Biochemist: The target is a DUF1937 family protein from Azospirillum: MSFWYLATPYSLYAGGIDAAFRAACEQAAILLRSGIAVLSPIAHSHPISIHGGIDPLSHAIWLKADAPFMAAANGLIVCKLPGWTESYGVAEEIKAFEAMGKRVHYMQPGVVPAALLPDPEVLTATTCPLEMLG

The starting nanobody, numbered sequentially, is: QVQLQESGGGLVQAGGSLRLSCAASGTIFRIAIAGWYRQAPGKEREFVAAIDRDGSTFYADSVKGRFTISRDNAKNTVYLQMNSLKPEDTAVYYCAVKALDLRTRREGLYWGQGTQVTVSS

Structure prediction before any mutation:
Amino acid sequence: MSFWYLATPYSLYAGGIDAAFRAACEQAAILLRSGIAVLSPIAHSHPISIHGGIDPLSHAIWLKADAPFMAAANGLIVCKLPGWTESYGVAEEIKAFEAMGKRVHYMQPGVVPAALLPDPEVLTATTCPLEMLG
Amino acid sequence: QVQLQESGGGLVQAGGSLRLSCAASGTIFRIAIAGWYRQAPGKEREFVAAIDRDGSTFYADSVKGRFTISRDNAKNTVYLQMNSLKPEDTAVYYCAVKALDLRTRREGLYWGQGTQVTVSS
Repeated sequence: MSFWYLATPYSLYAGGIDAAFRAACEQAAILLRSGIAVLSPIAHSHPISIHGGIDPLSHAIWLKADAPFMAAANGLIVCKLPGWTESYGVAEEIKAFEAMGKRVHYMQPGVVPAALLPDPEVLTATTCPLEMLG
Repeated sequence: QVQLQESGGGLVQAGGSLRLSCAASGTIFRIAIAGWYRQAPGKEREFVAAIDRDGSTFYADSVKGRFTISRDNAKNTVYLQMNSLKPEDTAVYYCAVKALDLRTRREGLYWGQGTQVTVSS
């Protein structure tokens, strides 16, 4: 069983780190609704930092905390949200996944990478999503 | 290069107040989140306070209600108002910012040289 690691910018995202968190959640939700198992480190770490009282500038604690998740992930999905090319965190994640020999896929915001879409038979197009959410 | 200059440190009696300033200068850059840290002799550097671009603030439990962080984006300056100072607040205080250096287009974490705060009993 495997999942994809979703890289998005944080500190440089327009509107600040709360807006970055919301954007990460939105992109993760798009992937999840398409049947792609993902973990967003931002969706995980931001509320823990805010509500757990962890230093929002600290990178060291999250590098250590994220390492097991990166090692377990099948590969990386980089979402090209504004600020992604300047982001230290995104650059370090790309470098780490390439060093591990794992796949790196790129996506435009809101656009699921076609190579990651499940087989249509697995999704069963006749299932009503609202009834499943129940 | 981004350069940070702290000022406003010094000697103060317990119960007193100080206001620290951190002015950023140097290469063209944009500050994202900024903060203050402190290091007492023989201790690890610890987080004190941070402020994001939207004005959201974050504080260590030990300073909540006593310290206030603020920023003036037009002056690229971050402030720490320290009230009700205690001897245990004695430390070197460091300014830190996460910022984009617009010339290199690289995000980085930049530190000041520190300013001494001494609170006497």

Structural biologist: All structures and binding outcomes here are computed predictions, not measurements.

Biochemist: What do the binder mutations F58L in CDR2 and L109F in CDR3 do?

Structural biologist: Predicted binding is weaker. F58 originally rests against target I17, I50 and P56, while L109 grazes target L57. Leucine may cover that nonpolar patch less fully, but the variant has no reliable pose, and either mutation could be responsible.

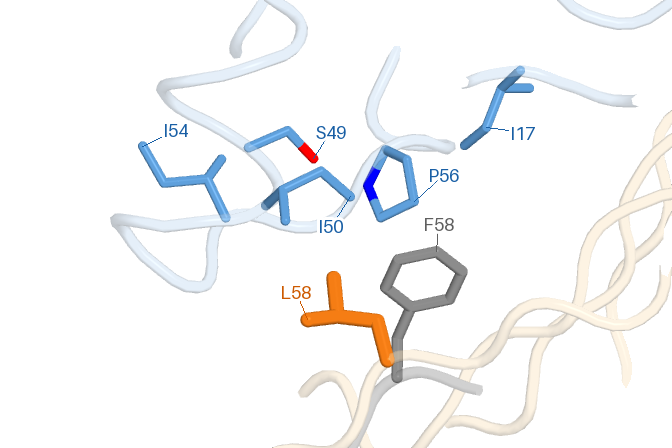
F58L beside target I17, I50 and P56, with the old side chain gray, the new one orange and target residues blue. The close-ups each come from a single predicted structure, whose polar contacts are dashed; only those that persist from model to model count as bonds in the text.

Biochemist: How about F58M, K98E and E107P?

Structural biologist: They are expected to reduce affinity sharply. In the baseline's CDR3, K98 touches target L57, and E107 hydrogen-bonds to the backbone of target E86 and Y88. Proline lacks an amide hydrogen and could disrupt that pairing, although the charge reversal at 98 or the lost ring at 58 may also matter. The new contacts are uncertain.

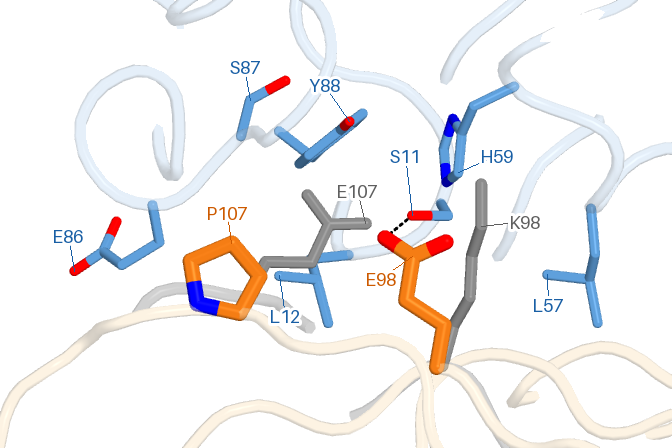
E107P and K98E with target L12, L57, E86 and Y88.

Biochemist: And I33V, D52G and L100Y, one in each CDR?

Structural biologist: That variant is predicted to bind far more weakly, with no clear placement. I33 ordinarily meets target P56 and L57, D52 hydrogen-bonds to the target's I17 backbone, and L100 lies against target L12 and E86. Valine shortens the reach, glycine removes a polar side chain, and tyrosine might crowd its site.

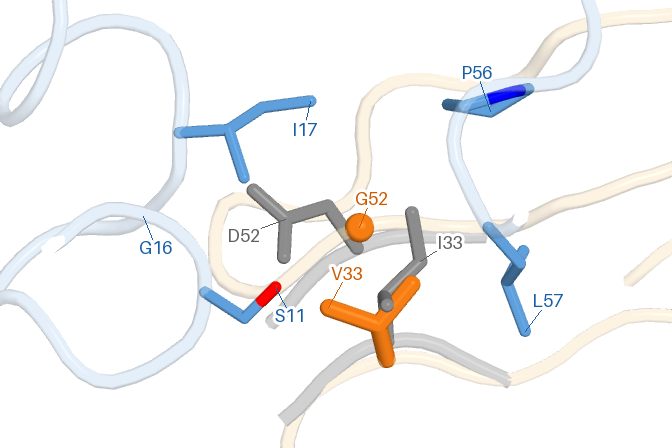
I33V and D52G overlaid on the baseline pose, near target G16, I17, P56 and L57.

Biochemist: What happens with D54S in CDR2 and T104G in CDR3?

Structural biologist: Predicted binding is stronger, making this the baseline. D54 skims target G15, S54 skims G15 and G16, and neither residue at 104 keeps a target contact. Elsewhere, binder R106 settles against target E86 and A91, while F58 leaves target P56. The benefit may be indirect, perhaps from glycine letting CDR3 adjust.

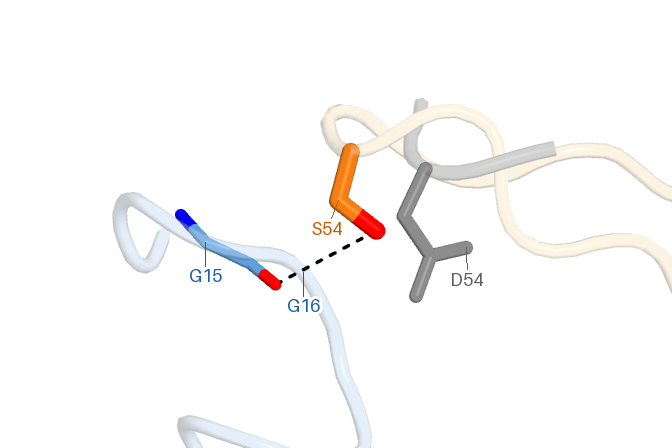
D54S beside target G15 and G16.

Biochemist: What about A32E in CDR1, with F58L?

Structural biologist: Expected affinity drops steeply. A32 sits against target S11 and L12, where a long, charged glutamate may not fit. F58's ring is also removed from target I17 and I50, and there is no dependable pose to clarify the cause.

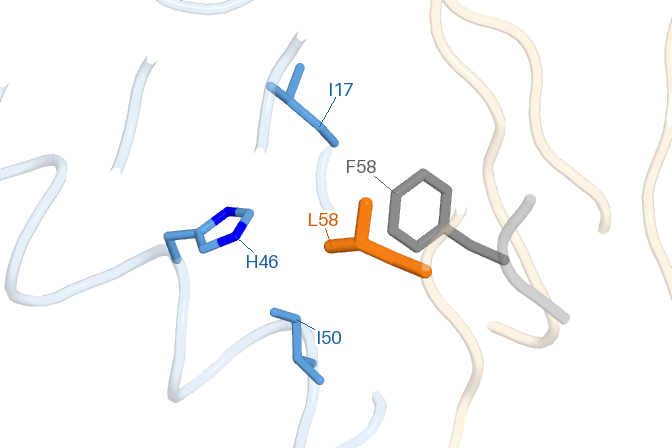
F58L with target I17, H46 and I50.

Biochemist: Suppose F58L comes with R105P in CDR3?

Structural biologist: The pair is predicted to bind more weakly. L58 keeps target I50 but trades I17 for P56. Proline, like the arginine before it, only brushes target T85 and E86. Altered packing or a stiffer loop could be the cost.

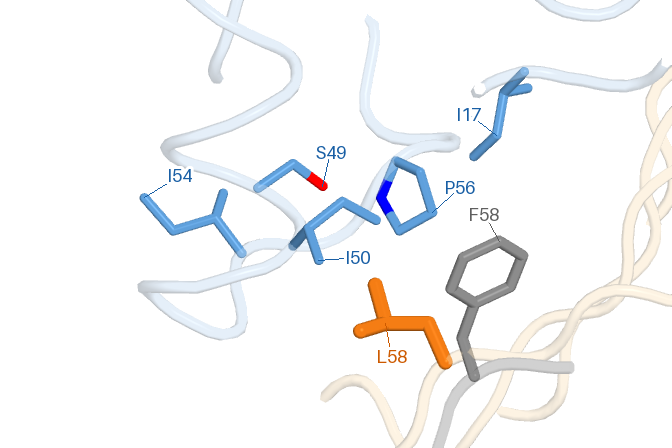
F58L among target I17, I50 and P56.

Biochemist: How do G35K in CDR1 and A50M in CDR2 fare?

Structural biologist: Predicted binding is much weaker, and the pose is unresolved. Both small residues just reach target L57, and A50 also grazes P56. Placing lysine's charge beside these nonpolar side chains may be costly, though methionine could contribute.

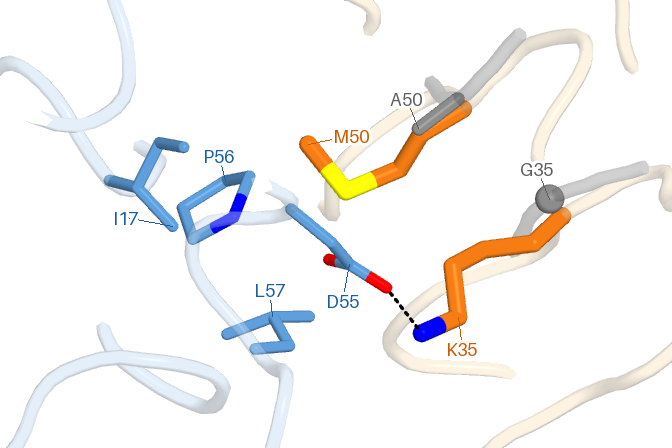
A50M and G35K near target D55, P56 and L57.

Biochemist: And G35Y, with R106H in CDR3?

Structural biologist: This step is expected to enhance affinity, and both mutations join the baseline. Y35 lies against target P56 and L57, plausibly filling space that glycine leaves empty. H106 retains arginine's contacts with target E86 and A91, adding S87 and a hydrogen bond to the T85 backbone.

Other residues adjust: binder Y37 gains packing and a hydrogen bond with target L57, I33 shifts from target P56 and L57 to S11, and K98 loses a hydrogen bond to target H59. Neither mutation can take sole credit.

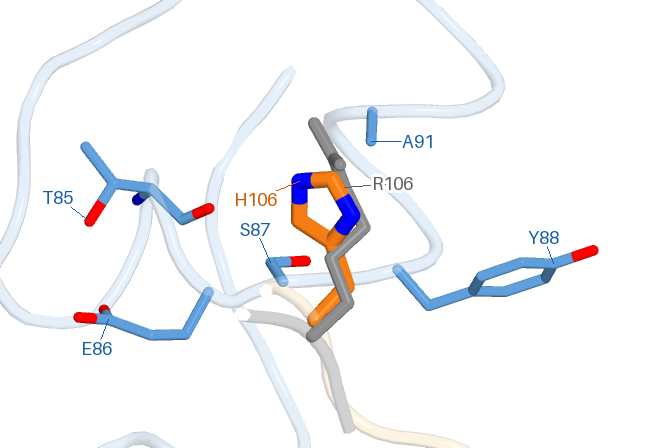
R106H with target T85, E86, S87 and A91.

Biochemist: What does S56L in CDR2 do alongside the reversal H106R?

Structural biologist: The variant is predicted to bind much more weakly. Binder S56 has no lasting target contact, whereas replacing H106 puts its bond to target T85 at risk. With no trustworthy pose, that explanation stays tentative.

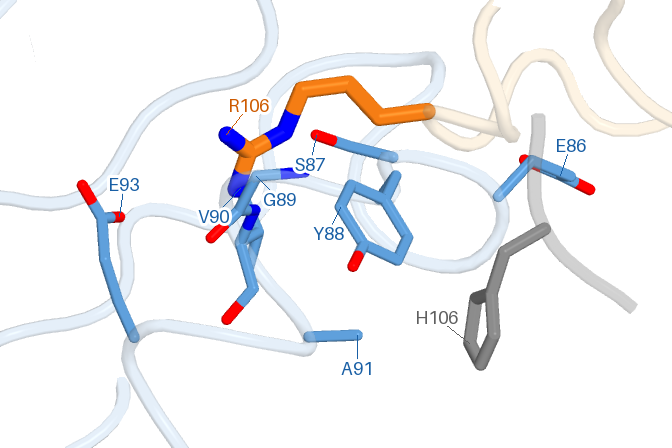
H106R overlaid on the baseline pose, near target E86, S87 and A91.

Biochemist: And S56L with A32T?

Structural biologist: A large reduction in affinity is expected. Branched threonine might crowd target S11 and L12, where alanine fits, but the variant cannot be placed reliably, and the old contacts don't explain so large a loss.

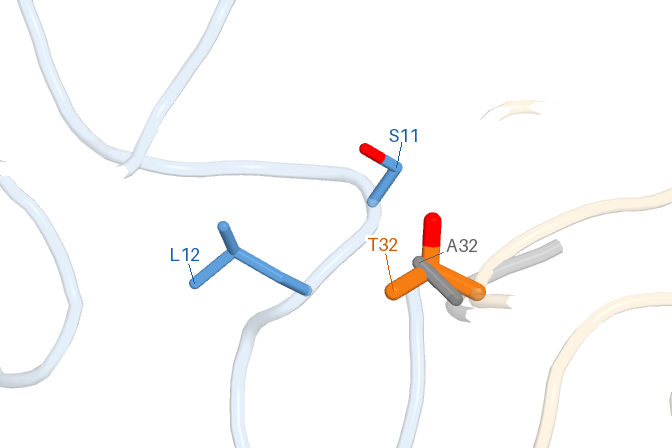
A32T beside target S11 and L12.

Biochemist: What if A32T and H106R are combined?

Structural biologist: Predicted binding is weaker. T32 keeps target L12 but loses S11. R106 holds only target A91, giving up E86, S87 and the T85 hydrogen bond, and neighbouring binder E107 loses target Y88. This suggests that alanine and histidine seat their loops better, though their effects aren't separated.

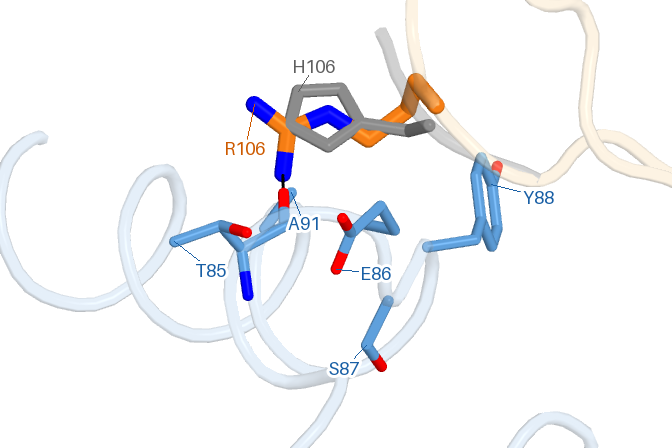
H106R with target T85, E86, Y88 and A91.

Biochemist: How about S54T and H106L?

Structural biologist: They are expected to reduce affinity greatly, leaving no convincing pose. In this baseline, S54 nestles against target G15, where an extra methyl might intrude. Leucine at 106 offers bulk but has no side-chain group to hydrogen-bond with target T85.

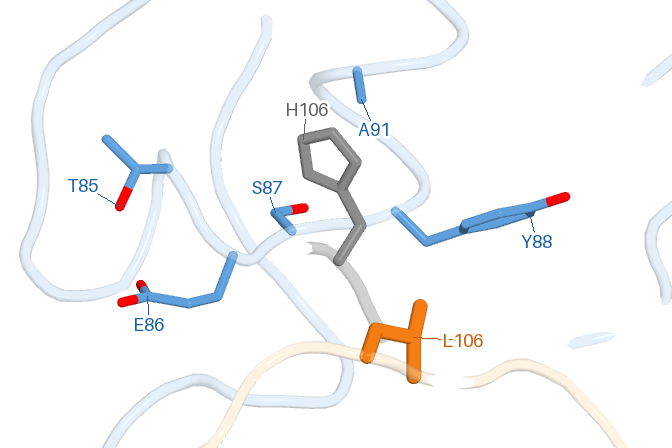
H106L near target T85, E86, S87 and A91.

Biochemist: And S54M with E107R?

Structural biologist: Predicted binding is far weaker. E107 touches target L12, S87 and Y88, and hydrogen-bonds to S11 and the backbone of E86 and Y88. A longer, oppositely charged arginine could upset that network, while methionine may crowd target G15. Where either ends up is unclear.

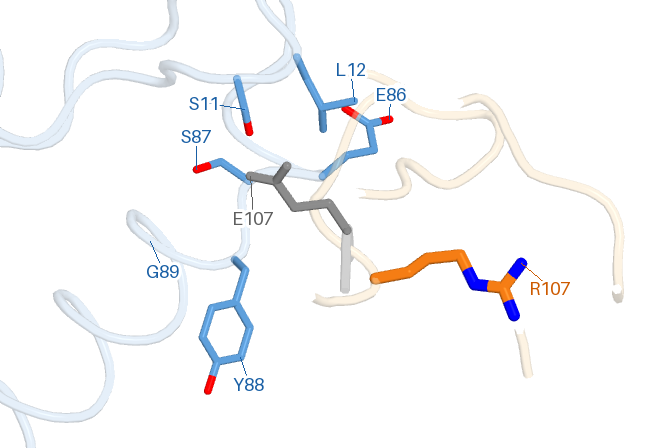
E107R overlaid on the baseline pose, near target S11, L12, E86 and Y88.

Biochemist: What comes of A50L, S56L and F58L, all in CDR2?

Structural biologist: This design is predicted to bind more tightly and becomes the baseline. A50 has no stable contact, but L50 reaches target P56. L56 lightly touches target I17 and D18, and L58 keeps target I50 while losing I17. S56L and F58L both appear in earlier losing steps, so L50's nonpolar contact may compensate for them, or the three may work together.

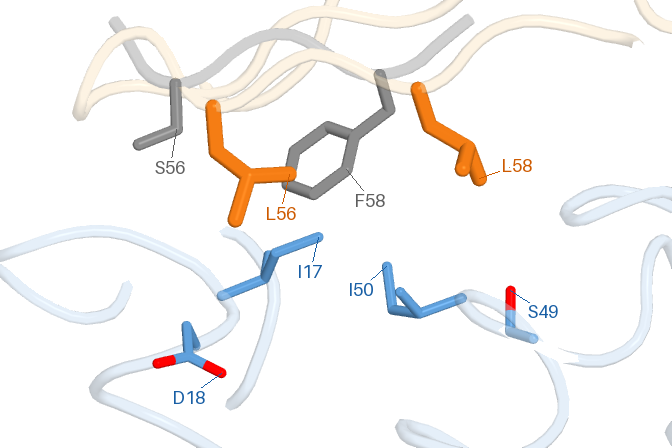
F58L and S56L with target I17, D18, S49 and I50.

Biochemist: What about L58F, K98N and H106K?

Structural biologist: They are expected to reduce affinity, so the baseline stands. F58 meets target I50 as leucine does, but binder L50 loses target P56. N98 rests on target S11, which K98 only grazes. K106 merely brushes target E86, forfeiting histidine's packing and hydrogen bond. The losses apparently outweigh a new salt bridge from binder R105 to target E86 and a hydrogen bond from E107 to target S11.

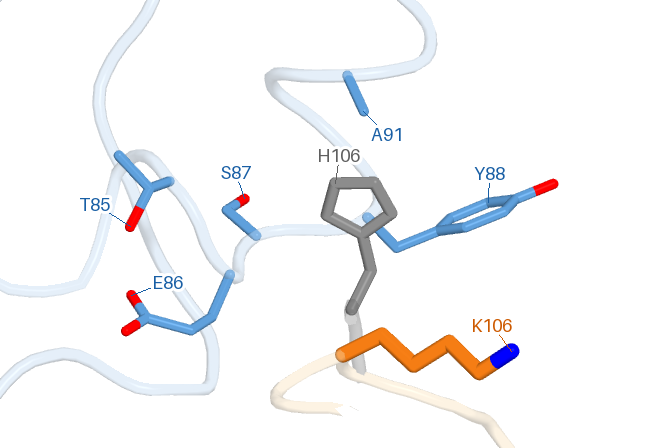
H106K beside target T85, E86, S87 and A91.

Biochemist: Which design is best overall?

Structural biologist: The one carrying G35Y, A50L, D54S, S56L, F58L, T104G and R106H. Its predicted binding is far stronger than the starting design's, and its interface is modelled with confidence: QVQLQESGGGLVQAGGSLRLSCAASGTIFRIAIAYWYRQAPGKEREFVALIDRSGLTLYADSVKGRFTISRDNAKNTVYLQMNSLKPEDTAVYYCAVKALDLRGRHEGLYWGQGTQVTVSS

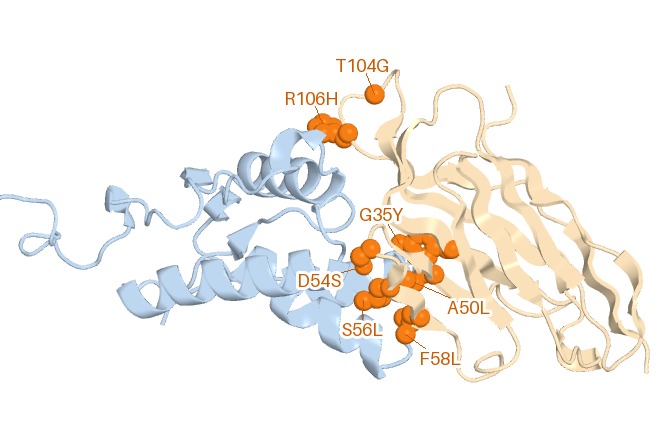
The whole final complex, with the target pale blue, the binder pale orange and mutated side chains as orange spheres.

Biochemist: So what does this target want from a binder?

Structural biologist: The predictions favor aromatic and aliphatic side chains around target P56 and L57, supplied by binder Y35, Y37, F47, L50, L109 and W111, with L58 covering target I50. They also favor hydrogen bonds to the target's backbone: from Y37 to L57, D52 to I17, R53 to L12, H106 to T85 and E107 to E86. Around target S11 and L12, they favor a small A32 alongside nonpolar I33 and L100.

They disfavor combinations that enlarge position 32, put lysine at 35, or replace D52, H106 or E107. Because every step changes several residues, these preferences are inferences, and as the leucines at 56 and 58 show, the same mutation can belong to a losing combination and a winning one.